Q: The target is ribosomal RNA large subunit methyltransferase H from Methylobacterium nodulans.

Target sequence: MRLALVAVGRLKRGPERELVETYRERADALARGLGFSAVQVTELAESRARRAPDRCAEEGAAILDAVPPGSALVVMDEGGRPVTSLALAEQVGAWRDGGRPGLAIVIGGADGLCESVKRRADLLFAFGAATLPHGLVRVLVLEQLYRVMTILAGHPYHRGAP

Starting nanobody, numbered sequentially along its chain: EVQLVESGGGLVQPGGSLRLSCAASGFIFELAVMAWYRQAPGKGRELVAGIFFDGVTAYADSVKGRFTISRDNAKNTLYLQMNSLRPEDTAVYYCAALTLNIRTGAYTLHWGQGTLVTVSS

Folding the sequences together gives this model.
Amino acid sequence: MRLALVAVGRLKRGPERELVETYRERADALARGLGFSAVQVTELAESRARRAPDRCAEEGAAILDAVPPGSALVVMDEGGRPVTSLALAEQVGAWRDGGRPGLAIVIGGADGLCESVKRRADLLFAFGAATLPHGLVRVLVLEQLYRVMTILAGHPYHRGAP
Amino acid sequence: EVQLVESGGGLVQPGGSLRLSCAASGFIFELAVMAWYRQAPGKGRELVAGIFFDGVTAYADSVKGRFTISRDNAKNTLYLQMNSLRPEDTAVYYCAALTLNIRTGAYTLHWGQGTLVTVSS
Repeated sequence: MRLALVAVGRLKRGPERELVETYRERADALARGLGFSAVQVTELAESRARRAPDRCAEEGAAILDAVPPGSALVVMDEGGRPVTSLALAEQVGAWRDGGRPGLAIVIGGADGLCESVKRRADLLFAFGAATLPHGLVRVLVLEQLYRVMTILAGHPYHRGAP
Repeated sequence: EVQLVESGGGLVQPGGSLRLSCAASGFIFELAVMAWYRQAPGKGRELVAGIFFDGVTAYADSVKGRFTISRDNAKNTLYLQMNSLRPEDTAVYYCAALTLNIRTGAYTLHWGQGTLVTVSS
């Protein structure tokens, strides 16, 4: 099963970018032994269109084009719901065991995601009710992916956390 | 009720040192991601250093090698050791906690009131 993070916008050099790479590498190392491919991160350009709806539509089209066919789609959205790491691991395991060819986690730009992307979601996900900084959202996505891999592997990292 | 109370700010000469503390309550400290942010006059708030519950740390390039973030989970306290201070480090420093609701998996970002650090010759 292929694993992808597709995010709109380039994460600038700094502490958030370092954390993203740390957790990407850790997730990638475990994923290969669990029936997943290498964890791929794709950064897409922000739209330069003048209107927010046009930016969202252009970015949405680019996102869907970058998502491997037949992938389970986890959409990061403020209107989504939080899930525990254990619940997320169960869902990811079920998609793998059910023969889904991939999993893509998508993060929109500053204007959010258009309805066409959200309607395709298998899971509309948020880390909480409040808006989080975009760089922090990417770090948390990669940390959650690593944590999911540790749960599926029986690795002790998840001990003492939900 | 989440509370974050910073202390240790003040006036210091260039090349000096300060140690900031953040006393935390109202959440499961060992499960939180903790960070220091700063805001210089007329500028946005920027991440200075972060520390995850597993001890993974990251620093802004401008402070690497000079600042050290640490946490004491037994005392529910976050620290920032600031060495070789420069005038450009002058800012209000904010403690930040990304807290976890263990029942839902939800994260919430909380801020302290801030402590002023002035580096001036």

A: None of these binders has been made or assayed; all structures and binding effects are computed predictions.

Q: What does Ala106→Thr in the binder's CDR3 do?

A: Predicted affinity decreases, so alanine stays. Alanine rests against the target's Pro82, whereas threonine meets Gly128 instead. The binder's Tyr107 gains a hydrogen bond to target Gln144, but that apparently does not compensate for leaving the nonpolar proline ring.

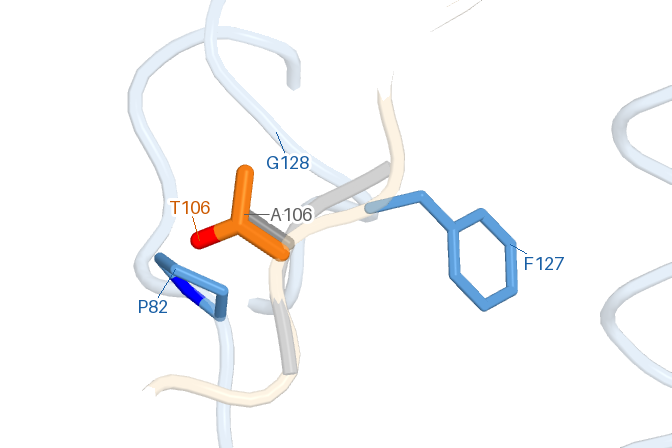
Ala106→Thr is shown with the old side chain in gray, the new one in orange, and target Pro82, Phe127 and Gly128 in blue. Dashes in these pictures mark polar contacts in a single prediction; a bond that most other predictions lack is treated as absent in the text.

Q: What about Phe53→Ser in CDR2 with Leu98→Phe in CDR3?

A: Predicted affinity decreases sharply, and both are dropped. Phe53 lies against target Glu143, Arg147 and Tyr157, while the small serine only grazes the latter two. Position 98 keeps target Leu136 but trades Leu140 for Lue132's side of the patch. Lost aromatic packing is a plausible cause, though either mutation could be responsible.

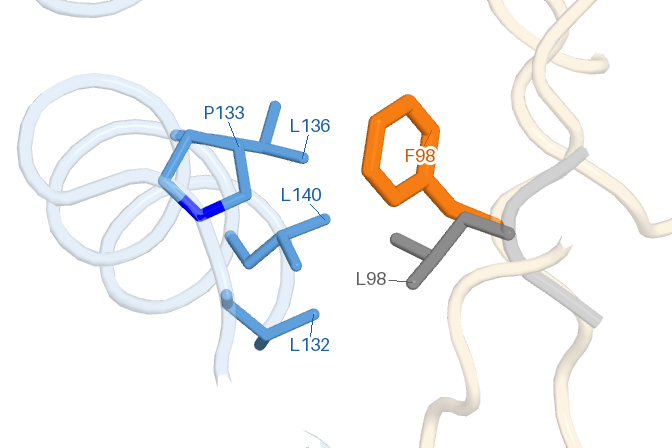
Leu98→Phe appears with target Leu132, Pro133, Leu136 and Leu140.

Q: And Tyr107→Asn alone, in CDR3?

A: This brings a large decrease in predicted affinity, so tyrosine remains. Both residues touch target Phe127 and form a backbone hydrogen bond with it, but the binder's Leu98 loses target Leu136. The backbone pairing seems insufficient without a large ring supporting the surrounding packing.

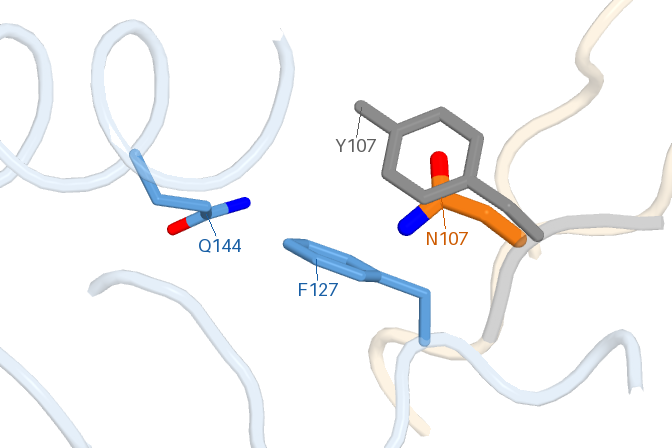
Tyr107→Asn is drawn with target Phe127 and Gln144.

Q: How does Glu30→Ser in CDR1 fare with Val56→Ile in CDR2?

A: Predicted affinity is about the same, and the variant is not kept. Position 30 has no stable target contact either way. The longer isoleucine retains valine's contact with target Tyr23 and also reaches Thr22 and Arg26, without a net benefit for this pair.

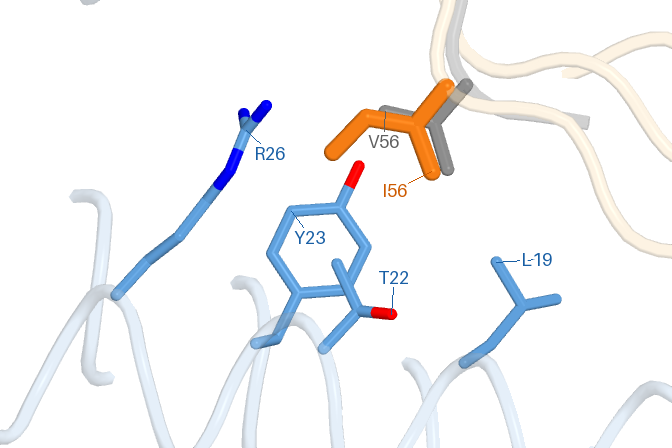
Val56→Ile is shown beside target Leu19, Thr22, Tyr23 and Arg26.

Q: What if Val56→Ile comes with Ala106→Ile?

A: Predicted affinity increases, making this the best design so far. Ile56 adds target Arg26 to its Tyr23 contact, and Ile106 stays on target Pro82, which threonine left. The binder's Tyr107 gains target Leu140 and a hydrogen bond to Glu143, although binder Asp54 loses its hydrogen bond to target Tyr23. Extra nonpolar bulk beside the proline may help, but neither mutation is assessed alone.

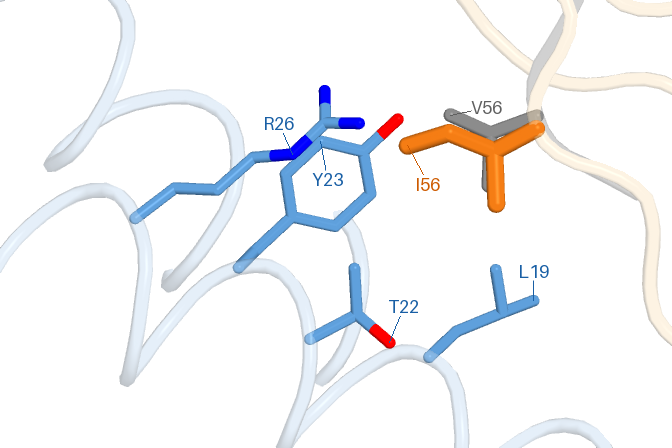
Target Leu19, Thr22, Tyr23 and Arg26 are drawn around Val56→Ile.

Q: On that design, what do Phe52→Thr in CDR2 and Leu100→Ile in CDR3 do?

A: They decrease predicted affinity and are discarded. Phe52 covers a hydrophobic patch on the target's helices, formed by Leu19, Leu136 and Val139; threonine meets only Tyr23. Position 100 loses just a faint contact with target Pro162, so uncovering the patch seems the likelier cause.

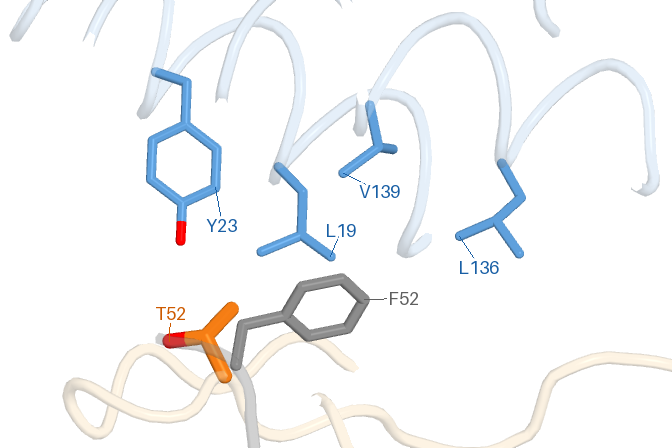
Phe52→Thr appears with target Leu19, Tyr23, Leu136 and Val139.

Q: What happens with Ala58→Arg in CDR2?

A: Predicted affinity hardly changes, and alanine stays. Arginine keeps the contacts with target Pro15 and Leu19, adding a salt bridge to Glu18 and a hydrogen bond to Thr22. Losses elsewhere, including binder Tyr107's hydrogen bond to target Glu143, may offset these gains.

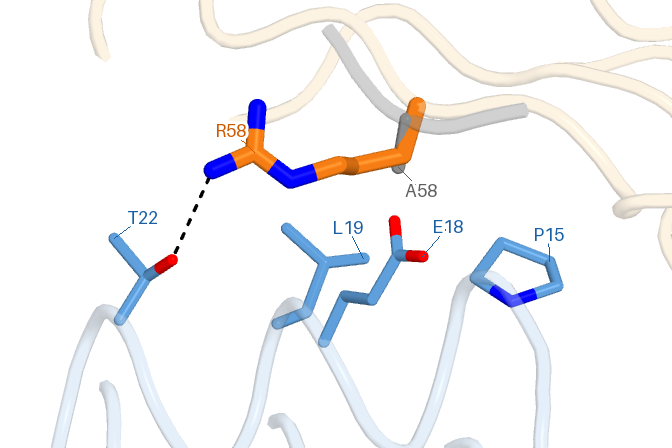
Ala58→Arg is shown with target Pro15, Glu18, Leu19 and Thr22.

Q: How about Phe52→Trp together with Gly105→Ile in CDR3?

A: There is a steep decrease in predicted affinity, and neither is kept. Tryptophan holds phenylalanine's patch and adds target Leu140. Where glycine only skims the target, isoleucine forms a backbone hydrogen bond with Val83 and presses against Thr84, Phe127 and nearby residues. The added contacts do not explain the result; crowding or loop strain is possible.

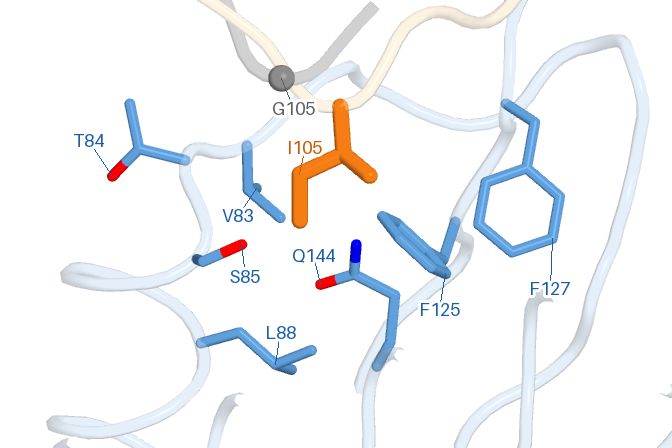
Gly105→Ile is drawn among target Val83, Thr84, Ser85, Phe125, Phe127 and Gln144.

Q: What comes of Gly55→Asp and Thr57→Ile, both in CDR2?

A: The pair increases predicted affinity and joins the best design so far. Neither position contacts the target steadily, before or after. The binder's Phe53 gains a backbone hydrogen bond to target Tyr23, which suggests an indirect effect on loop shape that cannot be assigned to either mutation.

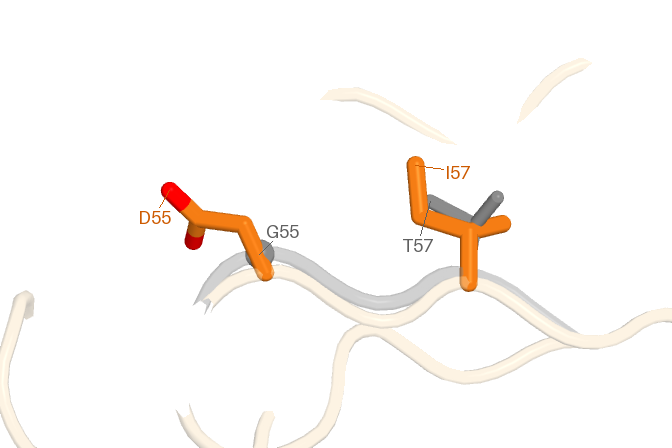
Gly55→Asp and Thr57→Ile are shown with no target residue near enough to draw.

Q: And Ile56→Val with Ile102→Arg in CDR3?

A: Predicted affinity stays roughly level, so both isoleucines remain. Valine keeps target Thr22 and Tyr23 but exchanges Arg26 for Leu19. Ile102 touches the target's terminal Pro162, while arginine hydrogen bonds to His158, Ala161 and Pro162. Bonds to a possibly mobile tail may be worth little, or the mutations may cancel.

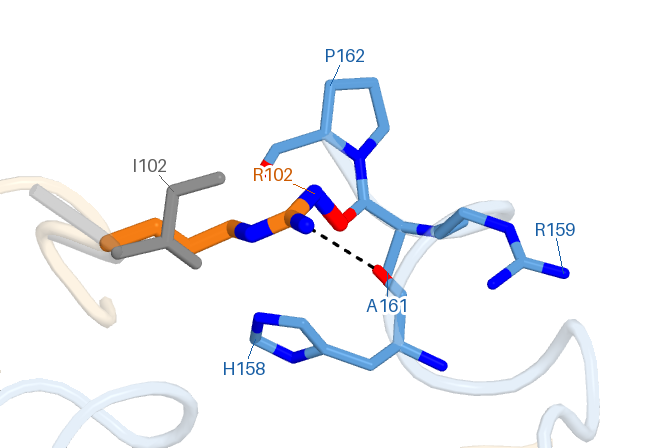
Ile102→Arg appears beside target His158, Arg159, Ala161 and Pro162.

Q: What do Phe52→Arg and, in CDR3, Arg103→Met do?

A: Predicted affinity decreases greatly, and the variant is dropped. Beforehand, Phe52 covers the hydrophobic patch and Arg103 only brushes target Thr84. Afterward, the binder cannot be placed reliably, so its new contacts are unknown. A charge on that patch is a reasonable suspect, though unproven.

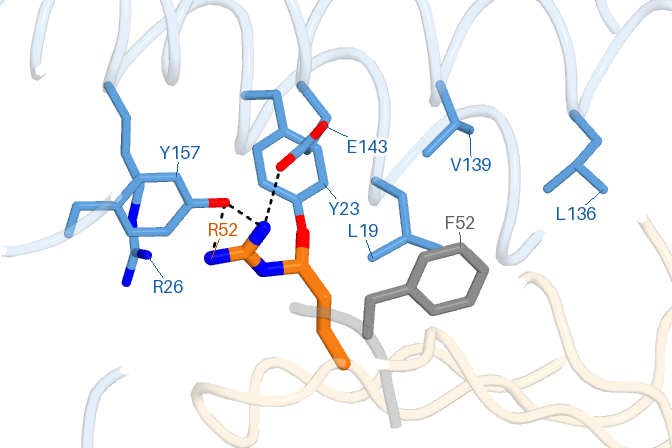
Phe52→Arg is shown with target residues including Leu19, Tyr23, Leu136 and Val139.

Q: What is the effect of Leu109→Thr in CDR3?

A: It leaves predicted affinity essentially unchanged and is not adopted. Leucine touches target Leu132 and Pro133, whereas threonine keeps only the proline. The binder's Tyr37 and Trp111 also settle against that proline, perhaps making up the difference.

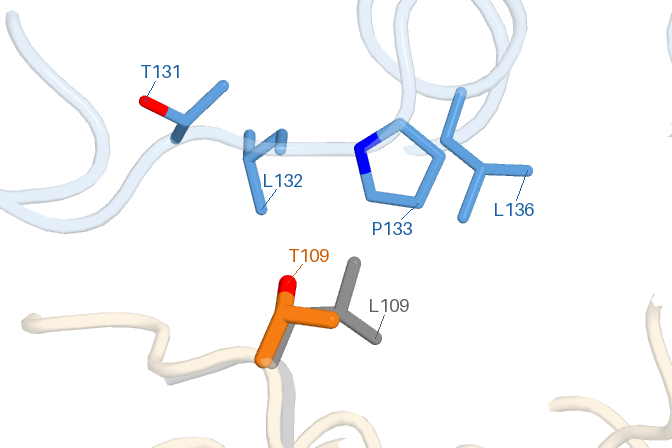
Leu109→Thr is drawn with target Thr131, Leu132, Pro133 and Leu136.

Q: How does the variant with Phe52→Met and Tyr107→Phe fare?

A: Its predicted affinity is similar, so it is not carried forward. Methionine retains target Leu19 and meets Tyr23 in place of Leu136 and Val139. Phe107 loses tyrosine's hydrogen bonds to target Glu143 and Gln144, but preserves the Phe127 backbone bond and the Phe127 and Leu140 contacts. Given the asparagine result, the ring probably matters more than its hydroxyl.

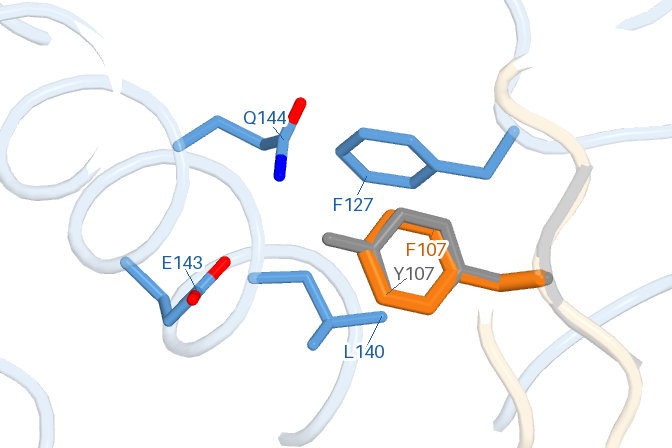
Tyr107→Phe appears with target Phe127, Leu140, Glu143 and Gln144.

Q: What about Ile56→Phe with Leu100→Tyr?

A: No clear change in predicted affinity follows, and neither is kept. Phe56 shifts from target Tyr23 and Arg26 toward Glu18 and Leu19. Tyr100 leans on target Arg147, which leucine only grazes, and hydrogen bonds to Ser85 and Gln144. Binder Asp54 loses its salt bridge to target Arg26. Overall, the contacts seem rearranged more than improved.

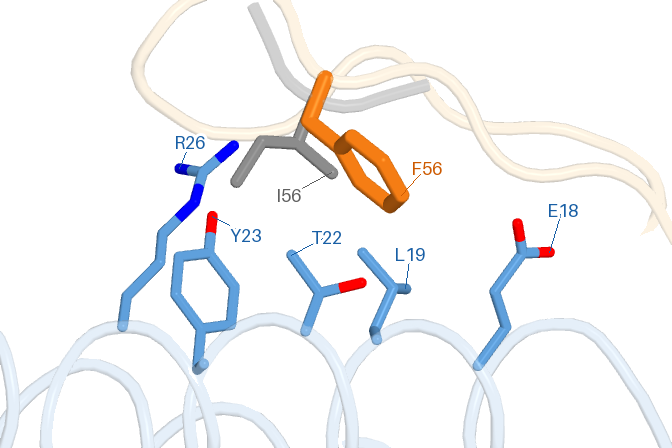
Ile56→Phe is shown with target Glu18, Leu19, Thr22, Tyr23 and Arg26.

Q: And Leu31→Lys in CDR1?

A: Predicted affinity holds about steady, and leucine stays. Lysine gives up leucine's contact with target Pro162 and sits near the likewise positive Arg159. Solvent around this end of the target may soften the repulsion.

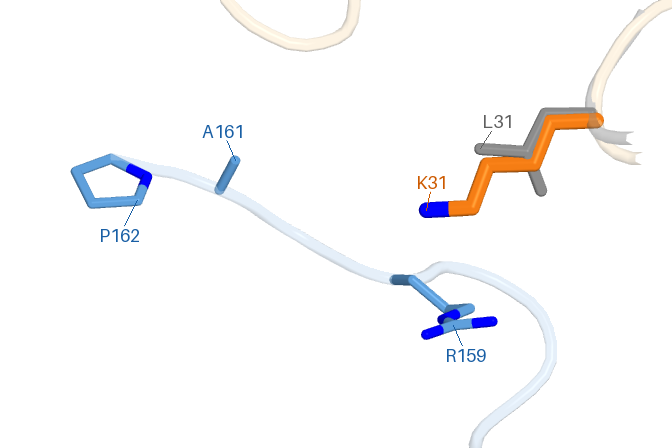
Leu31→Lys is drawn near target Arg159, Ala161 and Pro162.

Q: What does Asp54→Gly in CDR2 do?

A: Predicted affinity increases, and this becomes the best design so far. Aspartate forms a salt bridge with target Arg26 and touches Tyr157; glycine scarcely reaches either. Binder Ile56 gains target Leu19, while binder Phe53 loses target Tyr157. These contacts do not readily explain the gain. Glycine may relax the turn, or relieve repulsion with the binder's neighboring Asp55.

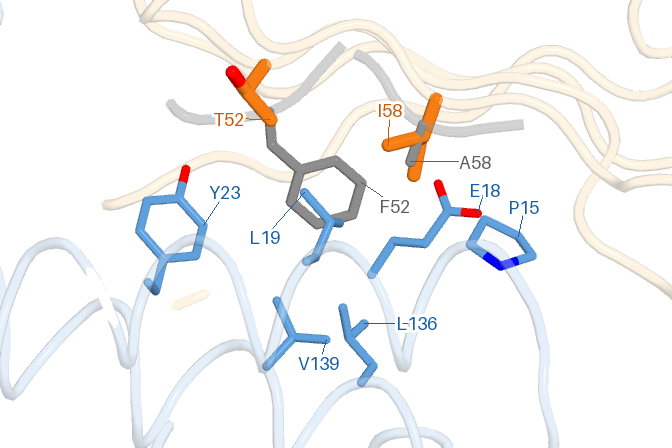
Phe52→Thr and Ala58→Ile appear with target Pro15, Leu19, Tyr23, Leu136 and Val139.

Q: On the design that still has Asp54, what do Phe52→Thr and Ala58→Ile do?

A: They decrease predicted affinity sharply, so Asp54→Gly is kept without them. Isoleucine retains alanine's contacts with target Pro15 and Leu19. Threonine only skims target Leu19 and Tyr23, leaving Leu136 and Val139, and binder Phe53 loses its backbone bond to target Tyr23. The uncovered patch is again the likely cause, though the mutation is not isolated.

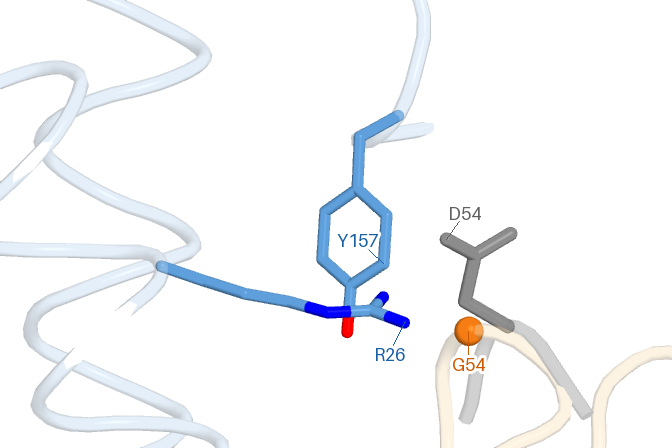
Asp54→Gly is shown beside target Arg26 and Tyr157.

Q: Which design is best overall?

A: It carries Asp54→Gly, Gly55→Asp, Val56→Ile, Thr57→Ile and Ala106→Ile. Its predicted affinity is far above the starting design's, and its interface is modelled confidently.

Final sequence: EVQLVESGGGLVQPGGSLRLSCAASGFIFELAVMAWYRQAPGKGRELVAGIFFGDIIAYADSVKGRFTISRDNAKNTLYLQMNSLRPEDTAVYYCAALTLNIRTGIYTLHWGQGTLVTVSS

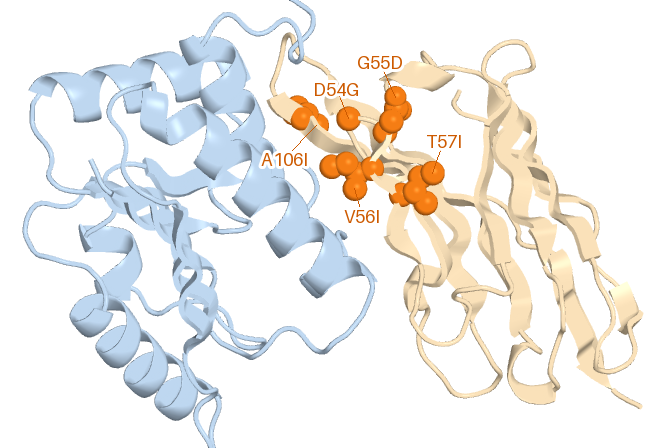
The whole final complex shows the target in pale blue and the binder in pale orange, with side chains that differ from the start as orange spheres.

Q: What does this target want from a binder?

A: The predictions favor a sizeable hydrophobic residue at binder position 52, with phenylalanine covering target Leu19, Leu136 and Val139, and an aromatic ring at 107 against target Phe127 and Leu140. They favor keeping the binder's Phe53 and Leu98, and pairing isoleucines at 56 and 106, beside target Tyr23 and Pro82 respectively. In CDR2, Gly54 and the combination of Asp55 and Ile57 help despite little direct contact.

They disfavor asparagine at 107 and threonine at 106. Variants with threonine, arginine or tryptophan at 52, serine at 53 or isoleucine at 105 also fare poorly, though each carries a second mutation. Extra hydrogen bonds or salt bridges from positions 58, 100 and 102 bring no clear predicted gain in the variants that make them.